# Mutating an antibody against a cyclic nucleotide-binding domain

The target is a cyclic nucleotide-binding domain-containing protein from the Terrabacteria group.

Target sequence: MKKFTLFKNDPDSKFFPAGTTIFKAGETGDCMYIIQEGEVNILLGDHIIETAGSDELVGEMALIDTDLRSATAVTKSDCTLVPIDKKRFTILVQQHPYFPLQVMQVLADRLRKMNAKEQTISKVV

Starting antibody Fv, numbered sequentially along each chain: VH: QVQLQQSGPRLVRPSQTLSLTCAISGDSIKKEGGAWSWIRQSPSRGLEWLGRTFYSSEFINDYAVSVKSRITVNPDTSRNQFTLQLNSVTPEDTALYYCARSMDKKSSTSFAYWGQGTLVTVSS VL: QSALTQPASVSGSPGQSITISCTGTSSDIGGYNEISWYQQHPDKAPKVLLYDVSKRPSGVSSRFSGSKSGNTASLTISGLQAEDQADYHCSSLTVLGNIVFGGGTKLTVL

A model of the two together, with the target as the first chain:
Amino acid sequence: MKKFTLFKNDPDSKFFPAGTTIFKAGETGDCMYIIQEGEVNILLGDHIIETAGSDELVGEMALIDTDLRSATAVTKSDCTLVPIDKKRFTILVQQHPYFPLQVMQVLADRLRKMNAKEQTISKVV
Amino acid sequence: QVQLQQSGPRLVRPSQTLSLTCAISGDSIKKEGGAWSWIRQSPSRGLEWLGRTFYSSEFINDYAVSVKSRITVNPDTSRNQFTLQLNSVTPEDTALYYCARSMDKKSSTSFAYWGQGTLVTVSS
Amino acid sequence: QSALTQPASVSGSPGQSITISCTGTSSDIGGYNEISWYQQHPDKAPKVLLYDVSKRPSGVSSRFSGSKSGNTASLTISGLQAEDQADYHCSSLTVLGNIVFGGGTKLTVL
């Protein structure tokens, strides 16, 4: 089952060629993005911390936590992205009860990856 | 069939602005899935990507780090063309300049269509 | 200098196979499939031979093939012909979203 299938043929979808900076760490942000097609690298400096693919989301922290981007996002391939601002996010929560659960699952998966990385760092030292 | 025709001066004095134009036929600068780049070639540096413009609800520009402080790429939809402006040139900017269009979807970083090239000399 | 390193020249005889390498750092080439190869004859614009490491555009001979291992991409030309004598350039997408080229390789067909 594909995540975030509500955005198929979304009229707000936008094409971004590979190598496009979607947002930079430290900038104010007002939306998150759903990846319809392609891959996006999440960077701290020039170090890739995660690669997100189809049906995944990026940039959610500026929308649900603080206004500031916590990382830089650069397209790894040609991408089609759907921008979701705060107003649309609220509508999705109200109209699609599974949507916020899917967002929470993404956050949980990222937390698990971070915990596993921390355990690996401890073993290597 | 996509064709790119370049125009602009071939001699520019140091500290001035280099300006080149790339006219597009057989396609629209606003066509989704494409990107429109400037690339230069010199014996000392080989091929160098300088920057691009592409349309996604609005025009977006990406510039190479090496020239980012000096470059502007300007799309012009009414004339179906895009321009390169490179400020504060030095003799090191002497090169054969090309405009290029990316391949269609899934290969925006590969250049399928090239202009004829314009040799620009920066000299007093 | 160039972000990607290619040999300055290679040579081969008609009918042989040759390989041209393109090497960079992990941030310049290592994690990406946005690798392209271009053929350039004298006084002509470059012509794309391969994109996405190994894919050929329509009209490009199957004699041209590509691969990548770690931080090195390779162009292989099989069944060398006289018209293959040209300069060959690689390109890649970097982590920071720049497109970078190799220094170029002059192929001589003996």
């Amino acid at each position: 089952m594909k995540k975030f299938t509500l955005f198929k043929n979304d009229p707000d979808s936008k094409f971004f060629p590979a190598g496009t900076t979607i947002f930079k760490a430290g900038e104010t942000g007002d939306c998150m993005y759903i990846i319809q097609e392609g891959e996006v690298n999440i960077l701290l400096g020039d170090h890739i911390i995660e690669t997100a693919g189809s049906d995944e989301l990026v940039g959610e922290m500026a929308l649900i936590d603080t206004d500031l981007r916590s990382a830089t996002a650069v397209t790894k391939s040609d991408c089609t992205l759907v921008p979701i601002d705060k107003k649309r996010f609220t509508i999705l929560v109200q109209q699609h009860p599974y949507f916020p659960l899917q967002v929470m699952q993404v956050l949980a998966d990222r937390l698990r990856k971070m915990n596993a990385k921390e355990q690996t760092i401890s073993k290597v030292v | 069939q996509v064709q790119l025709q370049q125009s602009g001066p071939r001699l520019v004095r140091p500290s001035q602005t280099l300006s080149l134009t790339c006219a597009i036929s057989g396609d629209s600068i606003k066509k989704e899935g494409g990107a429109w780049s400037w690339i230069r070639q010199s014996p000392s540096r080989g091929l160098e990507w300088l920057g691009r413009t592409f349309y996604s609800s609005e025009f977006i520009n990406d510039y190479a780090v090496s020239v980012k402080s000096r470059i502007t790429v300007n799309p012009d939809t009414s004339r179906n063309q895009f321009t390169l402006q490179l400020n504060s040139v030095t003799p090191e900017d002497t090169a054969l300049y090309y405009c290029a269009r990316s391949m269609d979807k899934k290969s925006s970083t590969s250049f399928a269509y090239w202009g004829q090239g314009t040799l620009v000399t920066v000299s007093s | 200098q160039s972000a990607l390193t290619q040999p300055a020249s290679v040579s081969g005889s008609p009918g042989q196979s040759i390989t041209i390498s393109c090497t960079g750092t992990s941030s310049d080439i290592g994690g990406y499939n946005e690798i392209s190869w271009y053929q350039q004859h004298p006084d002509k614009a470059p012509k794309v031979l391969l994109y996405d490491v190994s894919k050929r555009p329509s009209g490009v001979s199957s004699r041209f093939s590509g691969s990548k291992s770690g931080n090195t991409a390779s162009l292989t030309i099989s069944g060398l012909q006289a018209e293959d004598q040209a300069d060959y350039h690689c390109s890649s997408l970097t982590v920071l979203g720049n497109i970078v080229f190799g220094g170029g390789t002059k192929l001589t067909v003996l």

All structures and changes in binding here come from computation, not experiment.

## Round 1: Heavy-chain 52, light-chain 32 and 97

Threonine goes in place of heavy-chain Arg52, glutamine in place of light-chain Tyr32 and histidine in place of light-chain Gly97. On the target, the arginine rests against Pro17 and hydrogen-bonds to Thr20 and the Ala18 backbone. The tyrosine hydrogen-bonds to target Asn41 and leans on Lys76, while the glycine grazes Gly19 and Val74.

Swapped into the starting design, our first baseline, these mutations severely impair predicted binding. No reliable pose emerges, and the blame cannot be divided among them.

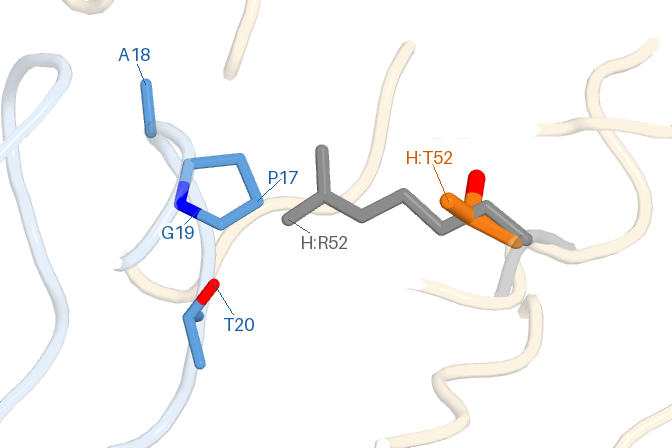
Threonine (orange) in place of heavy-chain Arg52 (gray), overlaid on the earlier pose beside target Pro17 to Thr20 (blue). Dashes in these pictures mark polar contacts in a single prediction; the text goes by what most predictions agree on, which may be fewer bonds.

## Round 2: Heavy-chain 52

Serine goes in place of heavy-chain Arg52, the partner of target Pro17, Ala18 and Thr20.

Relative to the baseline, predicted binding deteriorates sharply. There is again no trustworthy pose, but serine is probably too short to make arginine's hydrogen bonds.

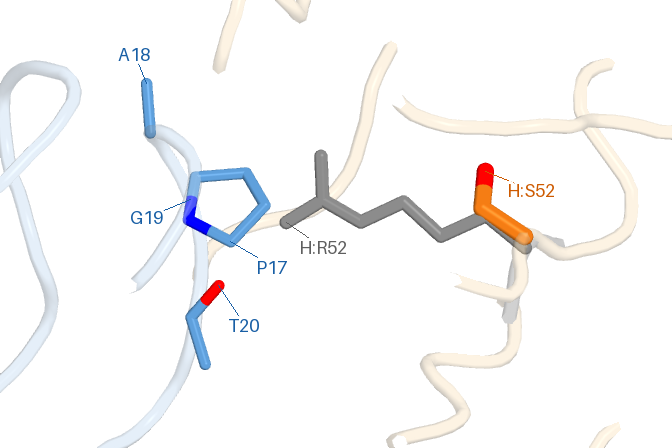
Serine in place of heavy-chain Arg52, with target Pro17 to Thr20.

## Round 3: Light-chain 34

Asparagine goes in place of light-chain Glu34, which sits in CDR-L1 against target Ala18.

The mutation is likely an improvement, and it joins the baseline. Asparagine hydrogen-bonds to the backbone of target Lys76. Its amide can donate a hydrogen bond where a carboxylate cannot, and shedding the negative charge may also help.

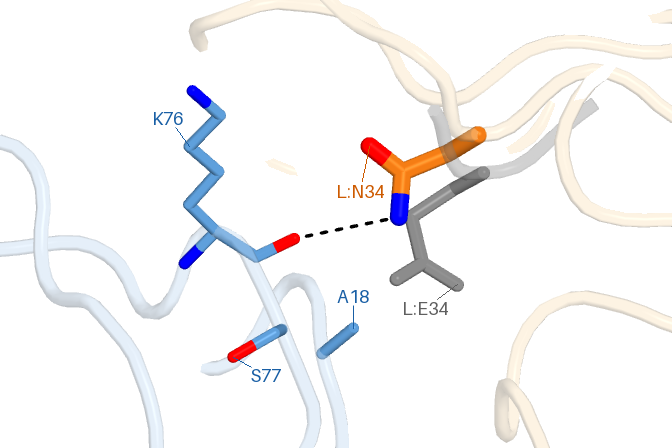
Asparagine in place of light-chain Glu34, with target Ala18, Lys76 and Ser77.

## Round 4: Light-chain 28, 31 and 32

The light chain takes asparagine in place of Asp28, tyrosine in place of Gly31 and phenylalanine in place of Tyr32. Asp28 has no lasting target contact, Gly31 grazes target Lys76, and Tyr32 touches target Lys76 and Asn41, hydrogen-bonding to the latter.

The variant is predicted to bind more strongly than the baseline, and all three mutations carry forward. Tyr31 hydrogen-bonds to target Asn41 and Thr51 and lies against Asn41, Ile48 and Lys76. Phe32 keeps only the Lys76 contact, and heavy-chain Ser108 loses its backbone hydrogen bond to target Asp78. Tyr31's ring and hydroxyl plausibly drive the gain, though their effect is not isolated.

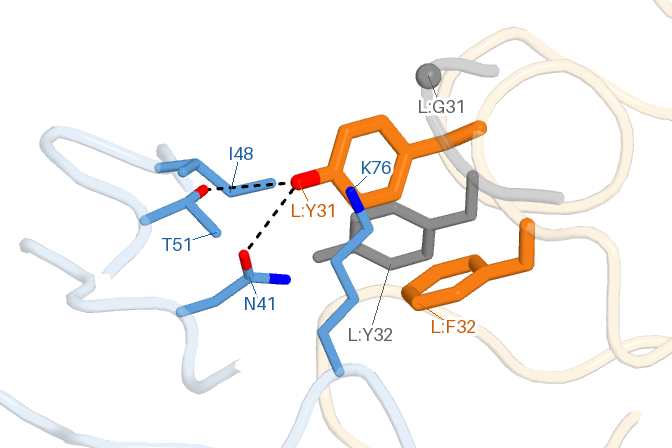
Tyrosine and phenylalanine in place of light-chain Gly31 and Tyr32, with target Asn41, Ile48, Thr51 and Lys76.

## Round 5: Light-chain 31, 95 and 96

The light chain gets glutamate in place of Tyr31, alanine in place of Val95 and glycine in place of Leu96. Tyr31 holds the patch just described. In CDR-L3, Val95 meets target Leu43 and Ile48, and Leu96 meets target Asp46.

Introduced into the baseline, the trio impairs modelled binding. Glu31 touches target Ile48 and forms a salt bridge with Lys76, and heavy-chain Ser108 regains its backbone bond. However, tyrosine's hydrogen bonds vanish along with the packing against target Leu43 and Asp46, and these losses seem to dominate.

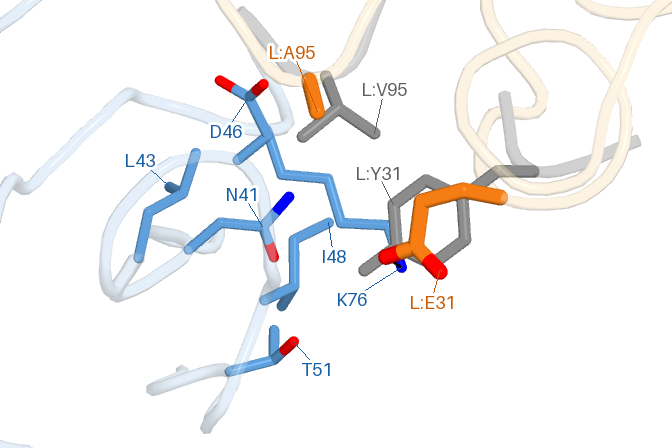
Glutamate and alanine in place of light-chain Tyr31 and Val95, with target Asn41, Leu43, Asp46, Ile48, Thr51 and Lys76.

## Round 6: Heavy-chain 30, 58 and 60

The heavy chain takes serine in place of Lys30, lysine in place of Glu58 and asparagine in place of Ile60. Only the isoleucine has a steady contact, with target Phe16.

Predicted binding persists about unchanged, and the baseline stays. None of the new residues holds on to the target, suggesting that isoleucine's contact contributes little.

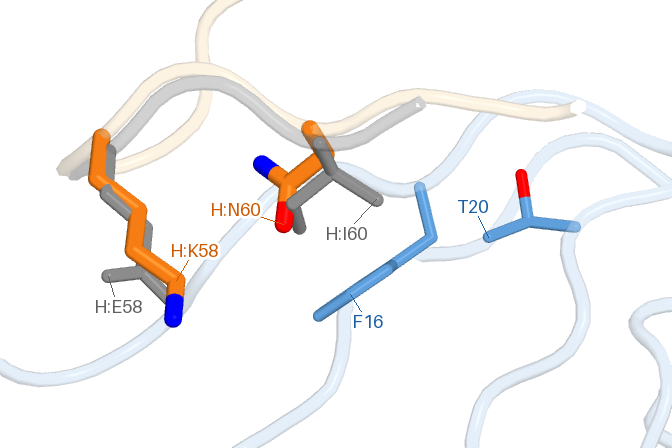
Asparagine and lysine in place of heavy-chain Ile60 and Glu58, with target Phe16 and Thr20.

## Round 7: Heavy-chain 58

Lysine in place of heavy-chain Glu58, a CDR-H2 residue with no regular target partner, is now tried alone.

It is likely a wash and is not kept. Lysine finds no partner either, which probably explains why reversing the charge matters so little.

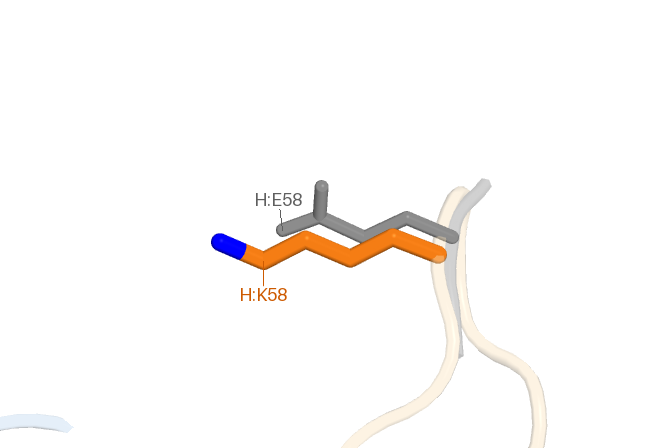
Lysine in place of heavy-chain Glu58, with no target residue near enough to draw.

## Round 8: Light-chain 95

Phenylalanine goes in place of light-chain Val95, which nestles against target Leu43 and Ile48.

This variant is expected to bind less strongly than the baseline. The ring keeps only Ile48, and light-chain Leu96 comes away from target Asp46. This hydrophobic patch appears to suit a compact side chain.

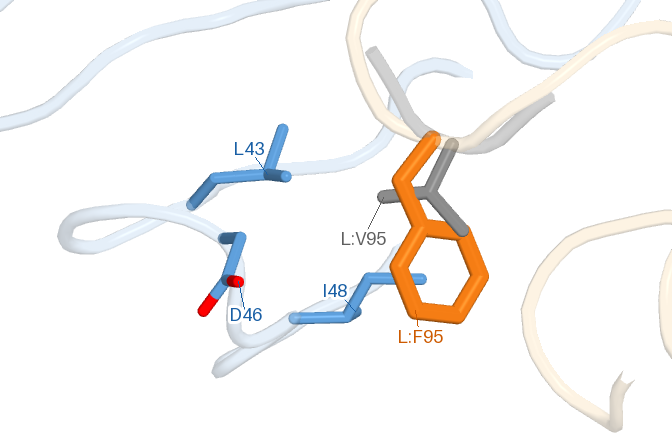
Phenylalanine in place of light-chain Val95, with target Leu43, Asp46 and Ile48.

## Round 9: Heavy-chain 35 and 52, light-chain 34

Tyrosine goes in place of heavy-chain Ala35, glutamine in place of heavy-chain Arg52 and phenylalanine in place of light-chain Asn34. The alanine has no stable target contact, and the arginine holds target Pro17, Ala18 and Thr20. In the current baseline, the asparagine only brushes target Ala18 and Lys76.

Together, the mutations greatly impair computed binding and leave no dependable pose. Losing arginine could be enough, given round 2, though the two new rings may contribute.

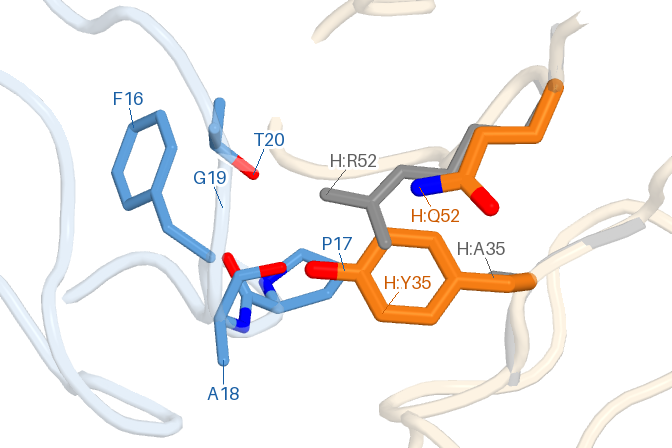
Tyrosine and glutamine in place of heavy-chain Ala35 and Arg52, overlaid on the earlier pose beside target Phe16 to Thr20.

## Round 10: Heavy-chain 33 and 107, light-chain 32

Serine goes in place of heavy-chain Gly33, tyrosine in place of heavy-chain Ser107 and aspartate in place of light-chain Phe32. The first two old residues skim target Phe15 and Asp78 respectively, while the phenylalanine lies against target Lys76.

Against the baseline, predicted binding deteriorates steeply. Ser33 still skims its partner, and Asp32 still meets the lysine. The backbones of heavy-chain Tyr107 and Ser108 hydrogen-bond to target Asp78, and light-chain Asn34 recovers its bond to the Lys76 backbone. But light-chain Tyr31 and Val95 lose target Thr51 and Leu43 respectively. The light chain may sit less well, though no single mutation can be blamed.

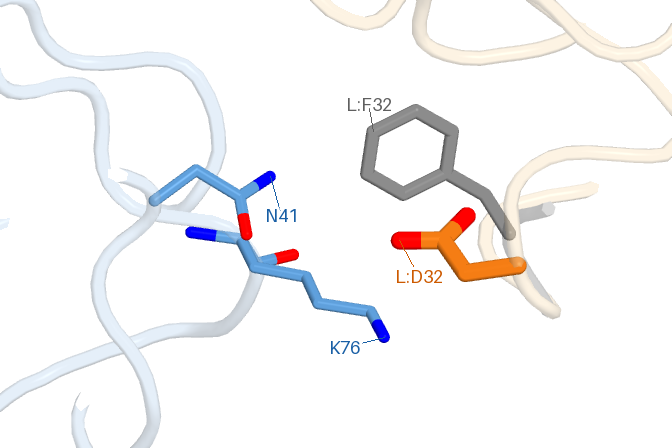
Aspartate in place of light-chain Phe32, with target Asn41 and Lys76.

## Round 11: Heavy-chain 56

Phenylalanine goes in place of heavy-chain Ser56, which hydrogen-bonds from CDR-H2 to the backbone of target Phe15.

This is likely a major setback. The ring touches target Ser13, Lys14 and Phe15, but the hydrogen bond is gone and heavy-chain Ser57 loses target Lys14. Broader contact apparently cannot replace a small, well-placed hydroxyl.

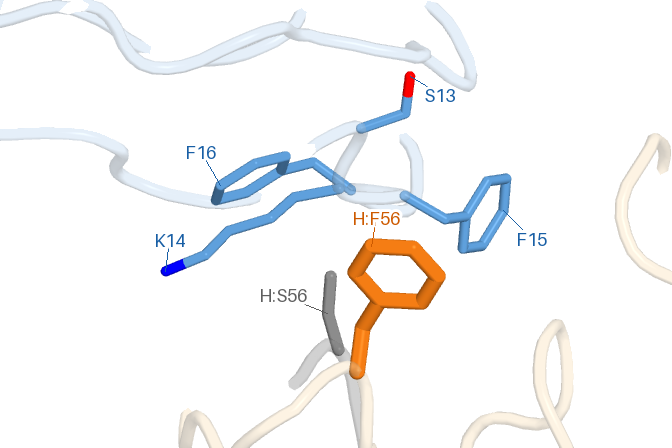
Phenylalanine in place of heavy-chain Ser56, with target Ser13 to Phe16.

## Round 12: Light-chain 93

Phenylalanine goes in place of light-chain Leu93, which covers target Ala18 and Gly19 from CDR-L3.

The variant is predicted to bind far less strongly than the baseline. The ring keeps both contacts, but light-chain Tyr31 and Val95 stop packing against target Asn41 and Leu43 respectively. The extra bulk may nudge neighboring contacts apart.

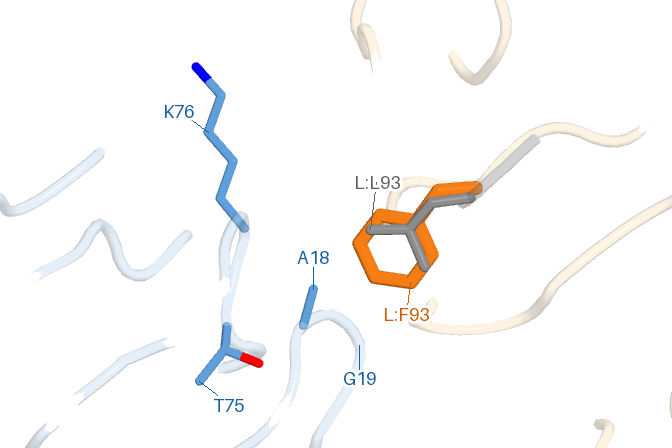
Phenylalanine in place of light-chain Leu93, with target Ala18, Gly19, Thr75 and Lys76.

## Round 13: Light-chain 93

Threonine goes in place of light-chain Leu93, over the same target Ala18 and Gly19.

Swapped into the baseline, it badly impairs modelled binding. Threonine loses Ala18 and scarcely reaches Gly19, although heavy-chain Ser108 regains its backbone bond to target Asp78. It is probably too short and polar to cover this loop.

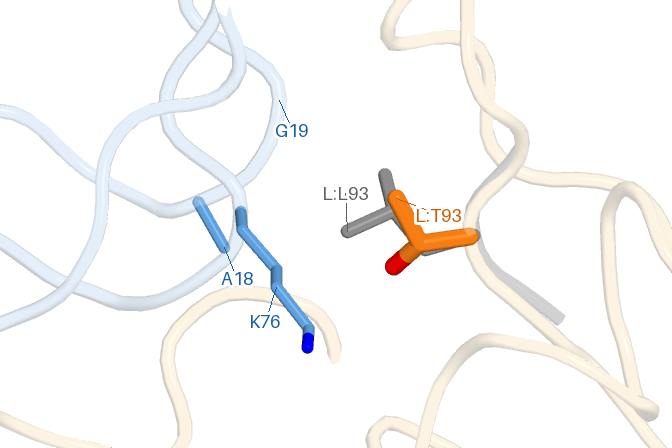
Threonine in place of light-chain Leu93, with target Ala18, Gly19 and Lys76.

## Round 14: Heavy-chain 52

Isoleucine goes in place of heavy-chain Arg52, which reaches from CDR-H2 to target Pro17, Ala18 and Thr20.

Predicted binding falls far below the baseline. Isoleucine makes no lasting contact, heavy-chain Asp62 leaves target Thr20, and light-chain Val95 leaves target Leu43. Arginine's hydrogen bonds may therefore help seat both chains.

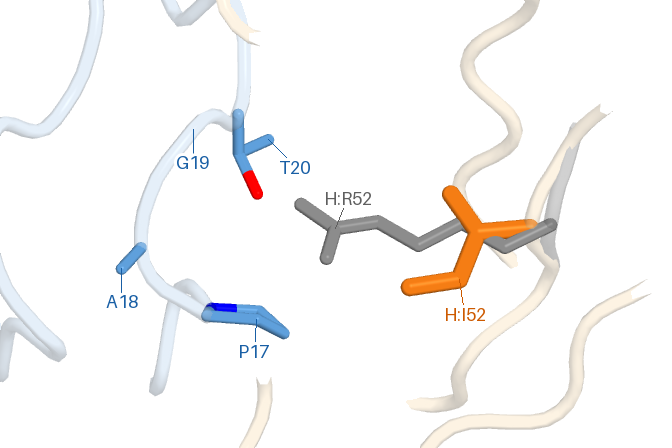
Isoleucine in place of heavy-chain Arg52, with target Pro17 to Thr20.

## Round 15: Light-chain 34

Aspartate goes in place of light-chain Asn34, which lightly touches target Ala18 and Lys76.

The mutation is likely a setback. The contacts stay the same and do not explain it. Since both glutamate and aspartate fare worse than asparagine, negative charge is a plausible cause.

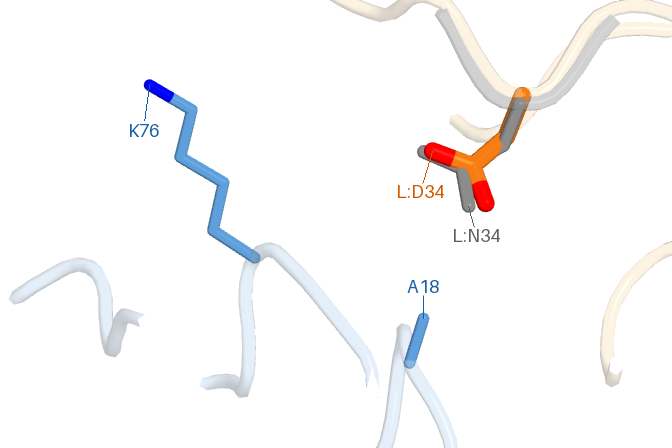
Aspartate in place of light-chain Asn34, with target Ala18 and Lys76.

## Round 16: Heavy-chain 52

Leucine goes in place of heavy-chain Arg52, which lies on target Pro17 and hydrogen-bonds to Ala18 and Thr20.

The variant is computed to bind much more weakly than the baseline. Leucine fails to engage the target, and the same two contacts elsewhere disappear as in round 14. A nonpolar side chain apparently cannot stand in for arginine's long reach and polar tip.

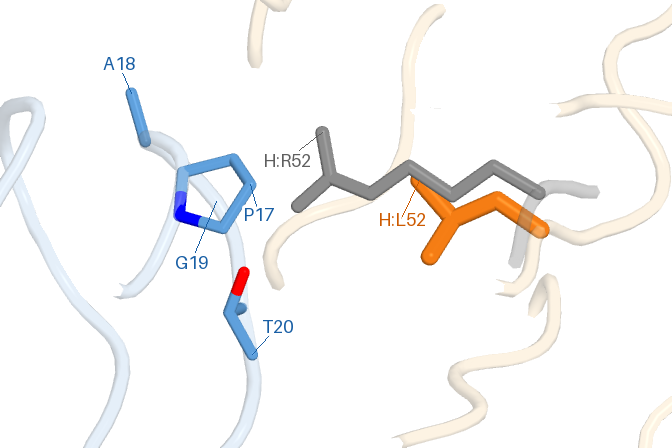
Leucine in place of heavy-chain Arg52, with target Pro17 to Thr20.

## The resulting design

The best design comes from round 4 and is predicted to bind far better than the start, with moderate confidence in its modelled interface. It carries light-chain Asn28, Tyr31, Phe32 and Asn34, and its heavy chain is unchanged.

Final sequence: VH: QVQLQQSGPRLVRPSQTLSLTCAISGDSIKKEGGAWSWIRQSPSRGLEWLGRTFYSSEFINDYAVSVKSRITVNPDTSRNQFTLQLNSVTPEDTALYYCARSMDKKSSTSFAYWGQGTLVTVSS VL: QSALTQPASVSGSPGQSITISCTGTSSNIGYFNNISWYQQHPDKAPKVLLYDVSKRPSGVSSRFSGSKSGNTASLTISGLQAEDQADYHCSSLTVLGNIVFGGGTKLTVL

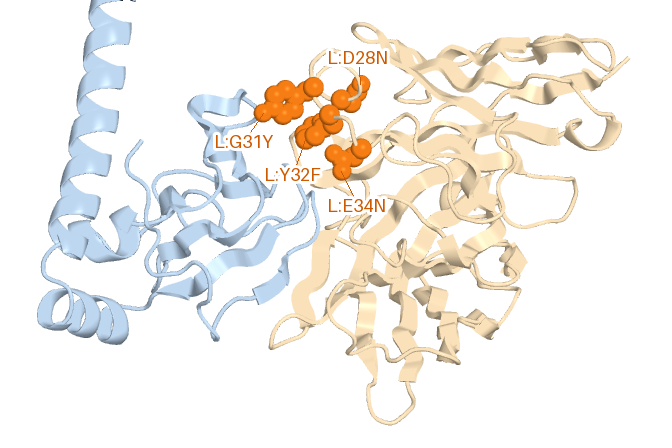
The final complex, with the target pale blue, the antibody pale orange and the mutated side chains as orange spheres.

## What this target wants

Along target Lys14 to Thr20, the predictions favor a long hydrogen-bond donor at heavy-chain 52 (arginine), a small hydroxyl at heavy-chain 56 (serine) and a medium aliphatic side chain at light-chain 93 (leucine). Every replacement tried at these positions brings a large predicted loss.

Against target Leu43 and Ile48, they favor compact, hydrophobic light-chain Val95. Around target Asn41, Thr51 and Lys76, they favor neutral light-chain Asn34 and the aromatic light-chain pair Tyr31 and Phe32, though the evidence for that pair comes only from combined mutations.

The predictions argue against acids at light-chain 34, bulky rings at heavy-chain 56 or light-chain 93 and 95, and shorter side chains at heavy-chain 52 or light-chain 93.